Student: The target is a Coenzyme Q-binding protein COQ10 START domain-containing protein from Bacteroidota.

Target sequence: MTKFESRIGKLNTSEEKAFSFLSDFRNFSRFIPPDKINEWEASAEQCKFTVEGVGKVGLKIIEKEPNKLVKITGDSTAGLEFFFWIQIKEIEQKDTRVKLTIKADLNPMMKMVAAKPLKSFVNMMVDKIEKYSFD

Starting minibinder: QRYRSERKQYRFLKIIITLNGELLADDDDDEEDEEEREREEAELREARRILERMMRTFLRRAREAQ

Tutor: Every structure and outcome here comes from a prediction model, not from an assay.

Student: What does L23M do in the binder's first helix?

Tutor: L23 lies against target P33, F121, M124 and K128. The mutation is predicted to be neutral, so the parent, our best design so far, stays. Methionine trades P33 for M125, and apparently serves this largely nonpolar patch equally well.

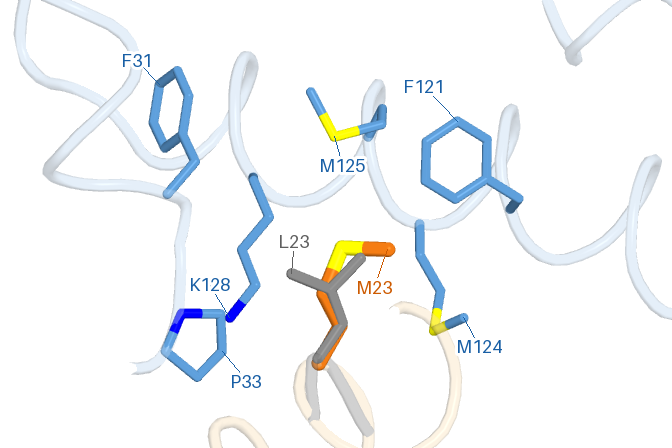
L23M near target F121, M124 and M125, with the old side chain gray, the new one orange and target residues blue. Each close-up shows one of several predicted models, with close polar atoms joined by dashes; the text counts only contacts that most of the models share.

Student: And I15F, on the same helix?

Tutor: I15 touches target V54 and V57. By the model, the variant is about as likely to bind, and it is not kept. The ring also reaches target F49, V51, L80 and F82, but losses elsewhere, including binder E43's salt bridge to target K116, may offset that.

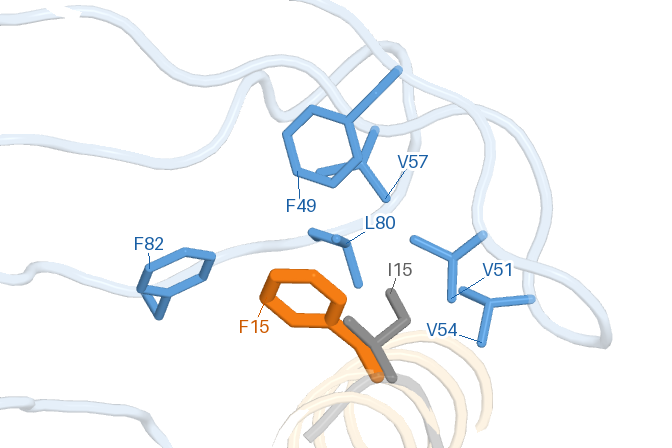
I15F among target F49, V51, V54, V57, L80 and F82.

Student: What about K8N?

Tutor: K8, early in the first helix, rests against target G79. The mutation is predicted to improve binding and enters the parent. Asparagine keeps that contact and adds a hydrogen bond to the glycine's backbone, which probably suits a short amide.

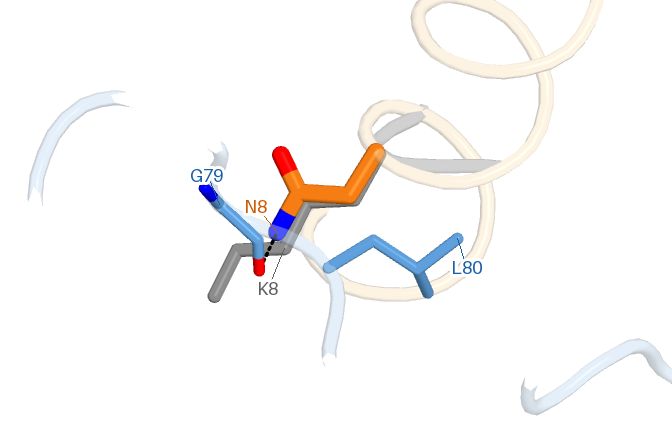
K8N beside target G79 and L80.

Student: Suppose L13I is combined with L23M?

Tutor: L13 meets target M110 and A114, while L23 meets F121, M124 and K128. The pair is predicted to be deleterious. Both keep those partners, but binder Y10 leaves target M110 and binder I50 leaves target V113. L23M was neutral earlier, which casts suspicion on L13I without isolating it.

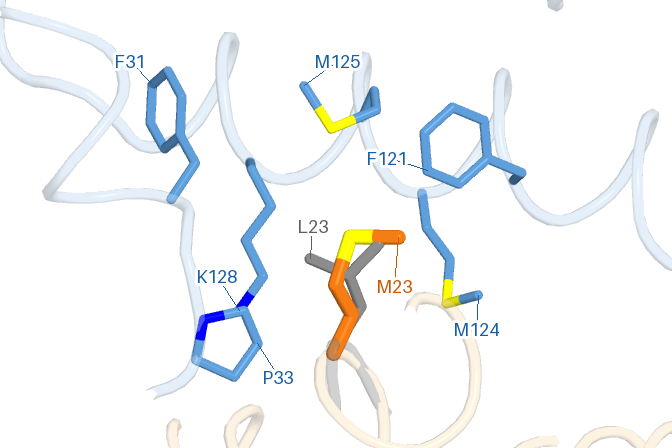
L23M with target P33, F121, M124, M125 and K128.

Student: How does D30N fare, in the loop between the helices?

Tutor: D30 only grazes target K131. The change is predicted to be tolerated, with no gain, so the parent stands. Asparagine has no lasting partner, suggesting that this charge contributes little.

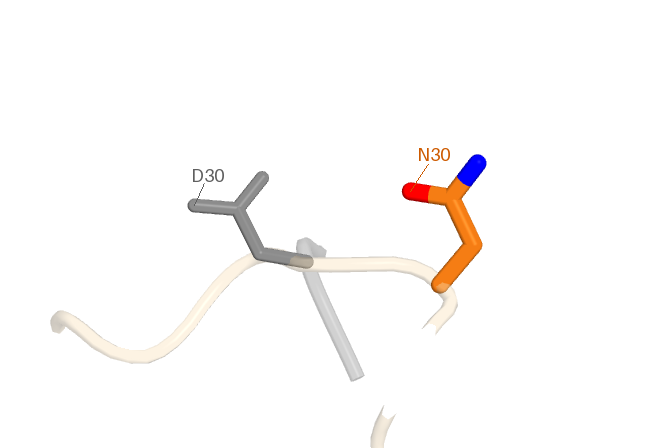
D30N, with the parent laid onto the variant's pose and no target residue close enough to draw.

Student: What of A47L with M54I, in the second helix?

Tutor: A47 touches target P117, and binder M54 spans target M109, M110 and V113. Together the mutations are predicted to impair binding. Leucine keeps P117, but isoleucine holds only M109, and binder I17 and I50 lose contacts too. The bulkier leucine may push the helix away, though neither mutation is isolated.

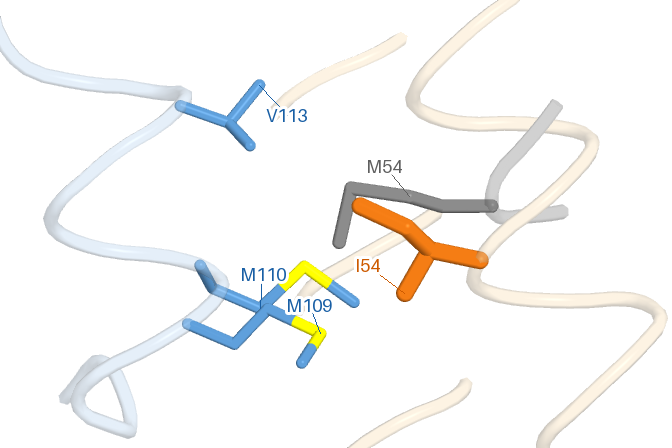
M54I beside target M109, M110 and V113.

Student: How about L24T and A25K?

Tutor: Late in the first helix, L24 touches target M124, and A25 has no regular partner. This variant is less likely to bind, by the model. Threonine still reaches M124 and lysine finds nothing. A smaller, more polar side chain may cover the methionine poorly, but either mutation could be responsible.

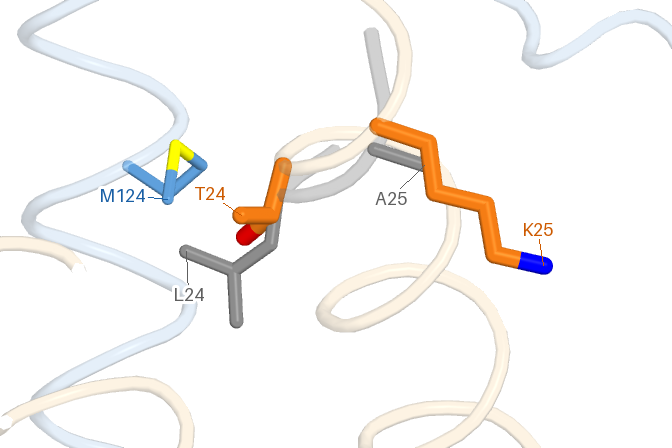
L24T and A25K near target M124.

Student: What happens with N8Y?

Tutor: N8 hydrogen-bonds to the backbone of target G79. Replacing it is predicted to be damaging. Tyrosine touches target G79 and L80 but lacks that bond, as lysine did, so the bond seems worth more than added bulk.

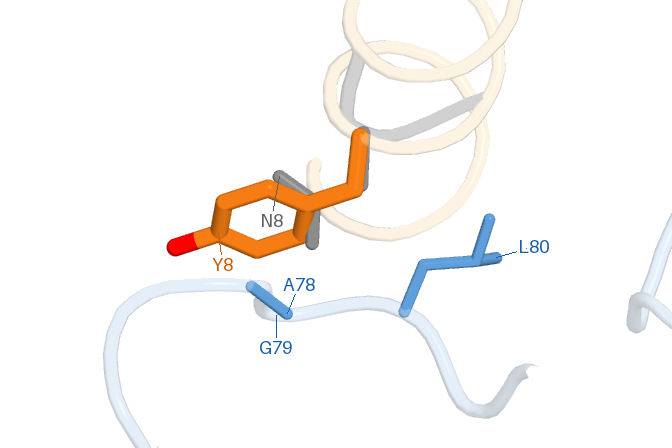
N8Y beside target A78, G79 and L80.

Student: And E22A?

Tutor: E22, in the first helix, lies against target P33 and K36, close to the like-charged D35. The mutation is predicted to impair binding. Alanine keeps P33 and K36 and removes the possible repulsion, so the contacts do not explain the result.

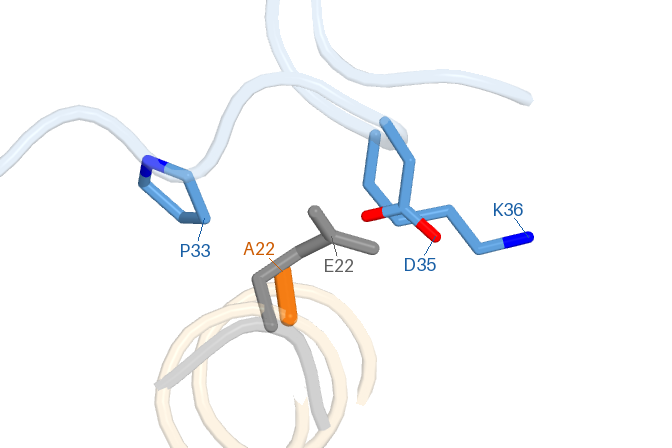
E22A with target P33, D35 and K36.

Student: What if L19R, L23P and L24I come together?

Tutor: L19 touches target I37 and F121, L23 touches F121, M124 and K128, and L24 touches M124. The variant is far less likely to bind, by the model, which cannot place it reliably. Arginine brings charge to a nonpolar site and proline tends to break helices; either could be enough.

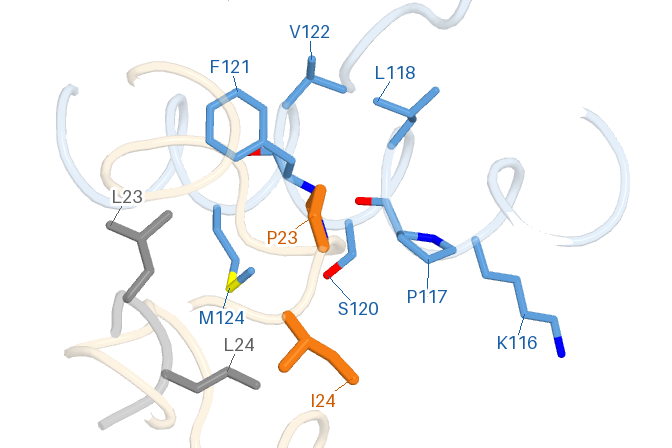
L23P and L24I laid onto the parent's pose, near target F121 and M124.

Student: How do L13E and M54R do?

Tutor: From separate helices, binder L13 and M54 converge on target M110, with A114, M109 and V113 around them. The pair is predicted to be severely deleterious, and no dependable complex emerges. Charges are probably costly on this greasy surface, though their shares cannot be separated.

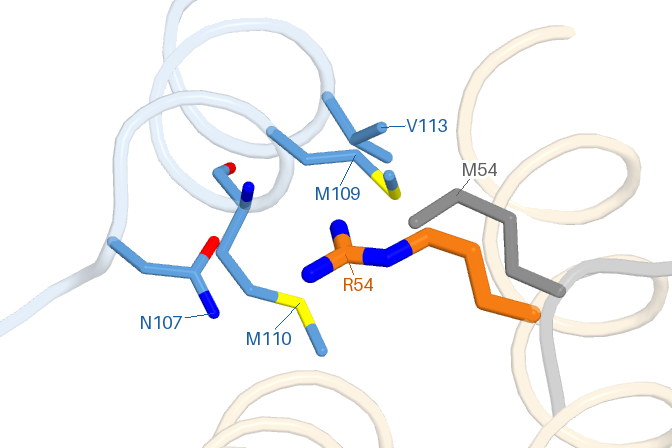
M54R laid onto the parent's pose, near target M109, M110 and V113.

Student: What does N20E change?

Tutor: N20, in the first helix, hydrogen-bonds to the backbone of target P117 and touches F121 and M124. The mutation is predicted to impair binding greatly. Glutamate bonds to target S120 instead, while binder N8 loses target G79 and binder I16 loses P117. A charge beside F121 probably unsettles the helix's fit.

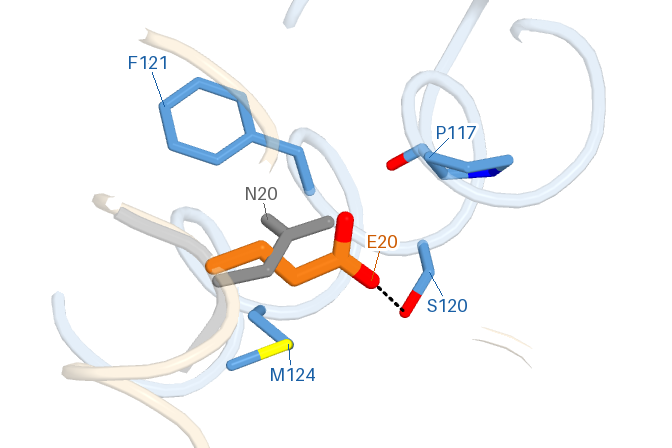
N20E among target P117, S120, F121 and M124.

Student: And F12L with L23F and L24S?

Tutor: F12, in the first helix, nestles among target L80, F82, I102, A104 and L118, while both leucines touch target M124. The combination is predicted to be very damaging. L12 retains only F82, F23 only M124, and S24 nothing. An underfilled pocket at position 12 is a plausible cause, but all three lose ground.

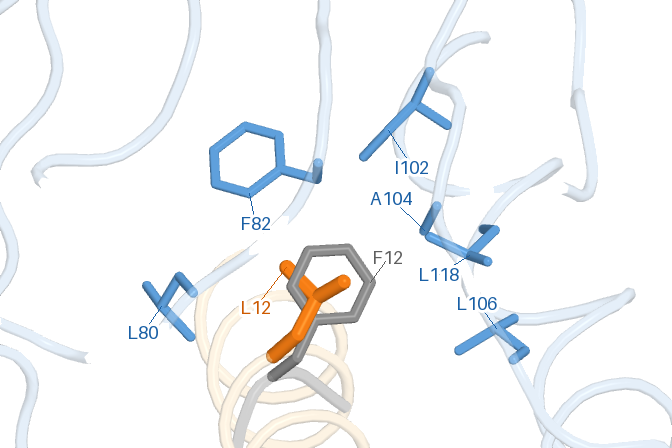
F12L among target L80, F82, I102, A104 and L118.

Student: What about D30E plus A47R?

Tutor: D30 skims target K131, and A47 sits against target P117. By the model, this variant is less likely to bind. E30 has no stable contact, and R47 still touches P117. Arginine may be too bulky there or be repelled by nearby target K116, although it is not isolated.

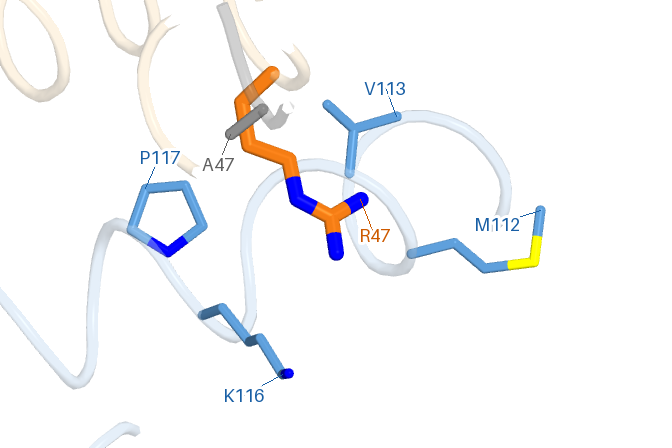
A47R near target V113, K116 and P117.

Student: How does E40Y turn out?

Tutor: E40, in the second helix, makes no consistent target contact. The mutation is predicted to be deleterious. Tyrosine reaches target S120 and M124, but binder N8 loses its bond to target G79, so the new contact may shift the whole binder.

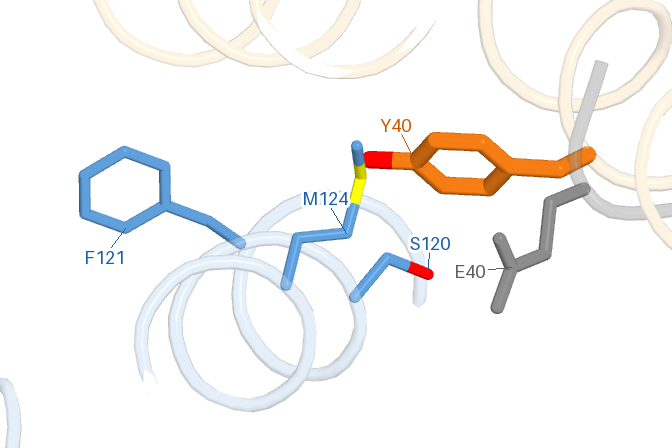
E40Y beside target S120, F121 and M124.

Student: And F12I with E43W?

Tutor: F12 fills the pocket around target F82 and L118, and E43, in the second helix, brushes target K116. The pair is predicted to impair binding severely, leaving no trustworthy pose. Losing the aromatic ring again accompanies a large drop, though tryptophan may contribute.

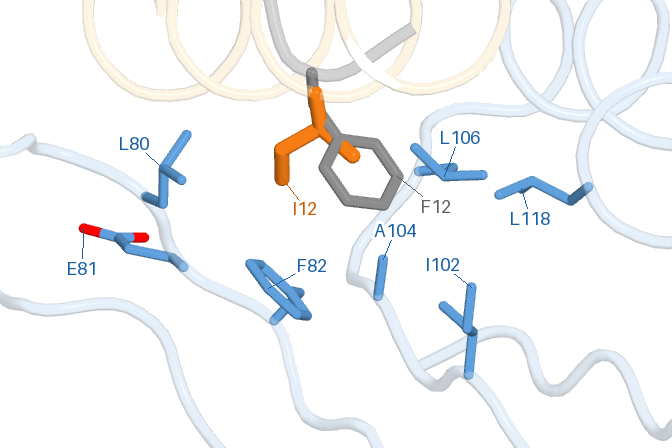
F12I laid among target L80, F82, I102, A104 and L118.

Student: What comes of L13I, N20V and E22A together?

Tutor: L13 touches target M110 and A114, N20 bonds to P117 beside F121, and E22 meets P33 and K36. The trio is predicted to be beneficial and becomes the parent. I13 and A22 keep those partners, valine trades the hydrogen bond for purely nonpolar contact with F121, and binder L44 gains target P117. The other two mutations appeared in poorer variants, so N20V is the likeliest driver, but the effect may need the combination.

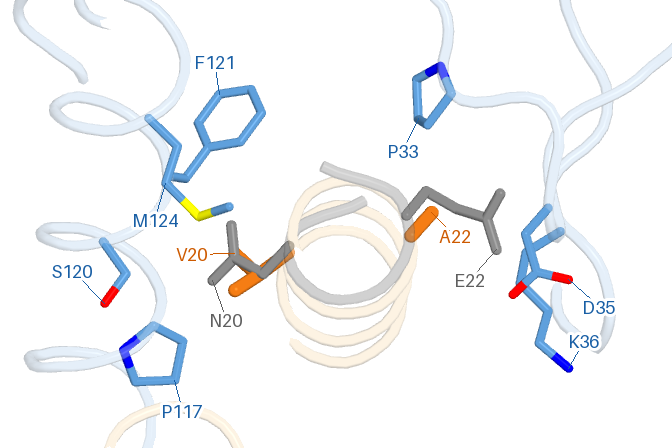
N20V and E22A with target P33, K36, P117 and F121.

Student: What about E6V with M54I?

Tutor: E6, near the binder's start, grazes target N107 and M110, while binder M54 covers target M109, M110 and V113. This variant is more likely to bind, by the model, and is carried forward. V6 remains marginal, I54 keeps all the methionine's partners, and binder I50 and L51 gain target V113 and M110, respectively. The second helix seems to settle better than it did with A47L, though neither mutation can take sole credit.

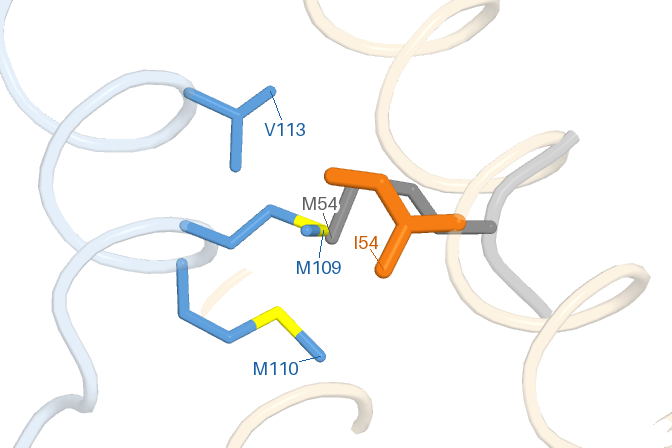
M54I against target M109, M110 and V113.

Student: And I15A with D27A?

Tutor: I15 touches target V54 and V57, and D27, in the loop, forms a salt bridge with target K131. The pair is predicted to be neutral, so the parent stays. A15 keeps only V54 and the bridge disappears, suggesting that neither lost contact is essential.

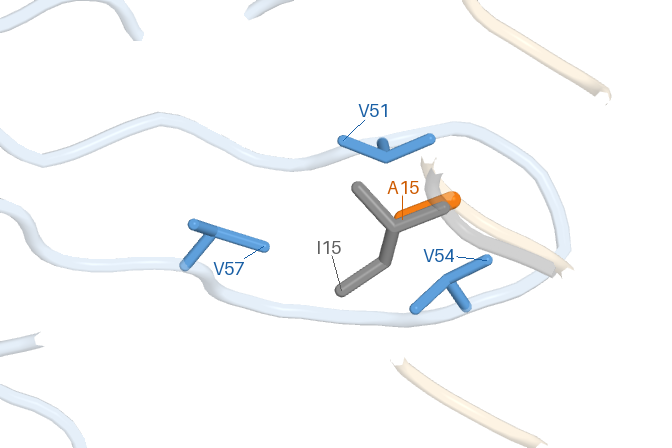
I15A near target V51, V54 and V57.

Student: Which design is best overall?

Tutor: The one carrying E6V, K8N, L13I, N20V, E22A and M54I. By the model, it is far more likely to bind than the start, and its interface is predicted with confidence.

Final sequence: QRYRSVRNQYRFIKIIITLVGALLADDDDDEEDEEEREREEAELREARRILERIMRTFLRRAREAQ

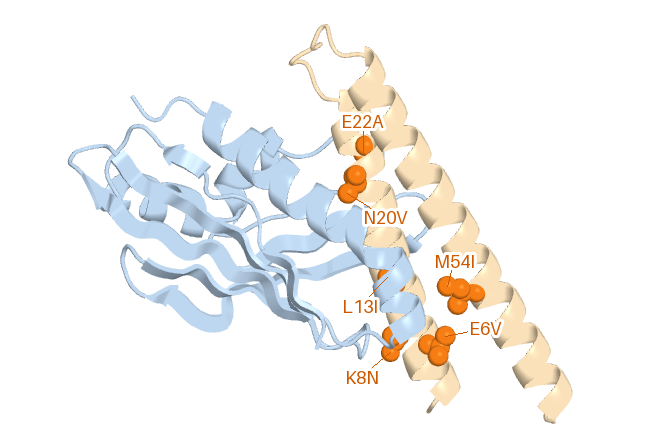
The final complex, with the target pale blue, the binder pale orange and side chains that differ from the start as orange spheres.

Student: So what does this target want from a binder?

Tutor: The predictions favor a largely nonpolar first helix. It puts aromatic F12 in the pocket formed by target L80, F82, I102, A104 and L118, with aliphatic residues at 13 against target M110 and A114, and at 16, 19, 20 and 23 around target F121. On the second helix, they favor a small residue at 47 beside target P117, and nonpolar ones at 50, 51 and 54 over target M109, M110 and V113.

Binder Q9, R11 and K14 add hydrogen bonds to the target's backbone. Asparagine is the preferred residue tried at 8, although its bond to target G79 is not evident in the final model. Positions 15, 27 and 30 look forgiving.

The predictions argue against charge at binder position 20 and tyrosine at 8 or 40. From combined mutations, they also caution against charges at 13, 19 or 54, proline in the first helix, shrinking F12 and enlarging A47. More contacts alone do not ensure better predicted binding, and a mutation's value can depend on what accompanies it.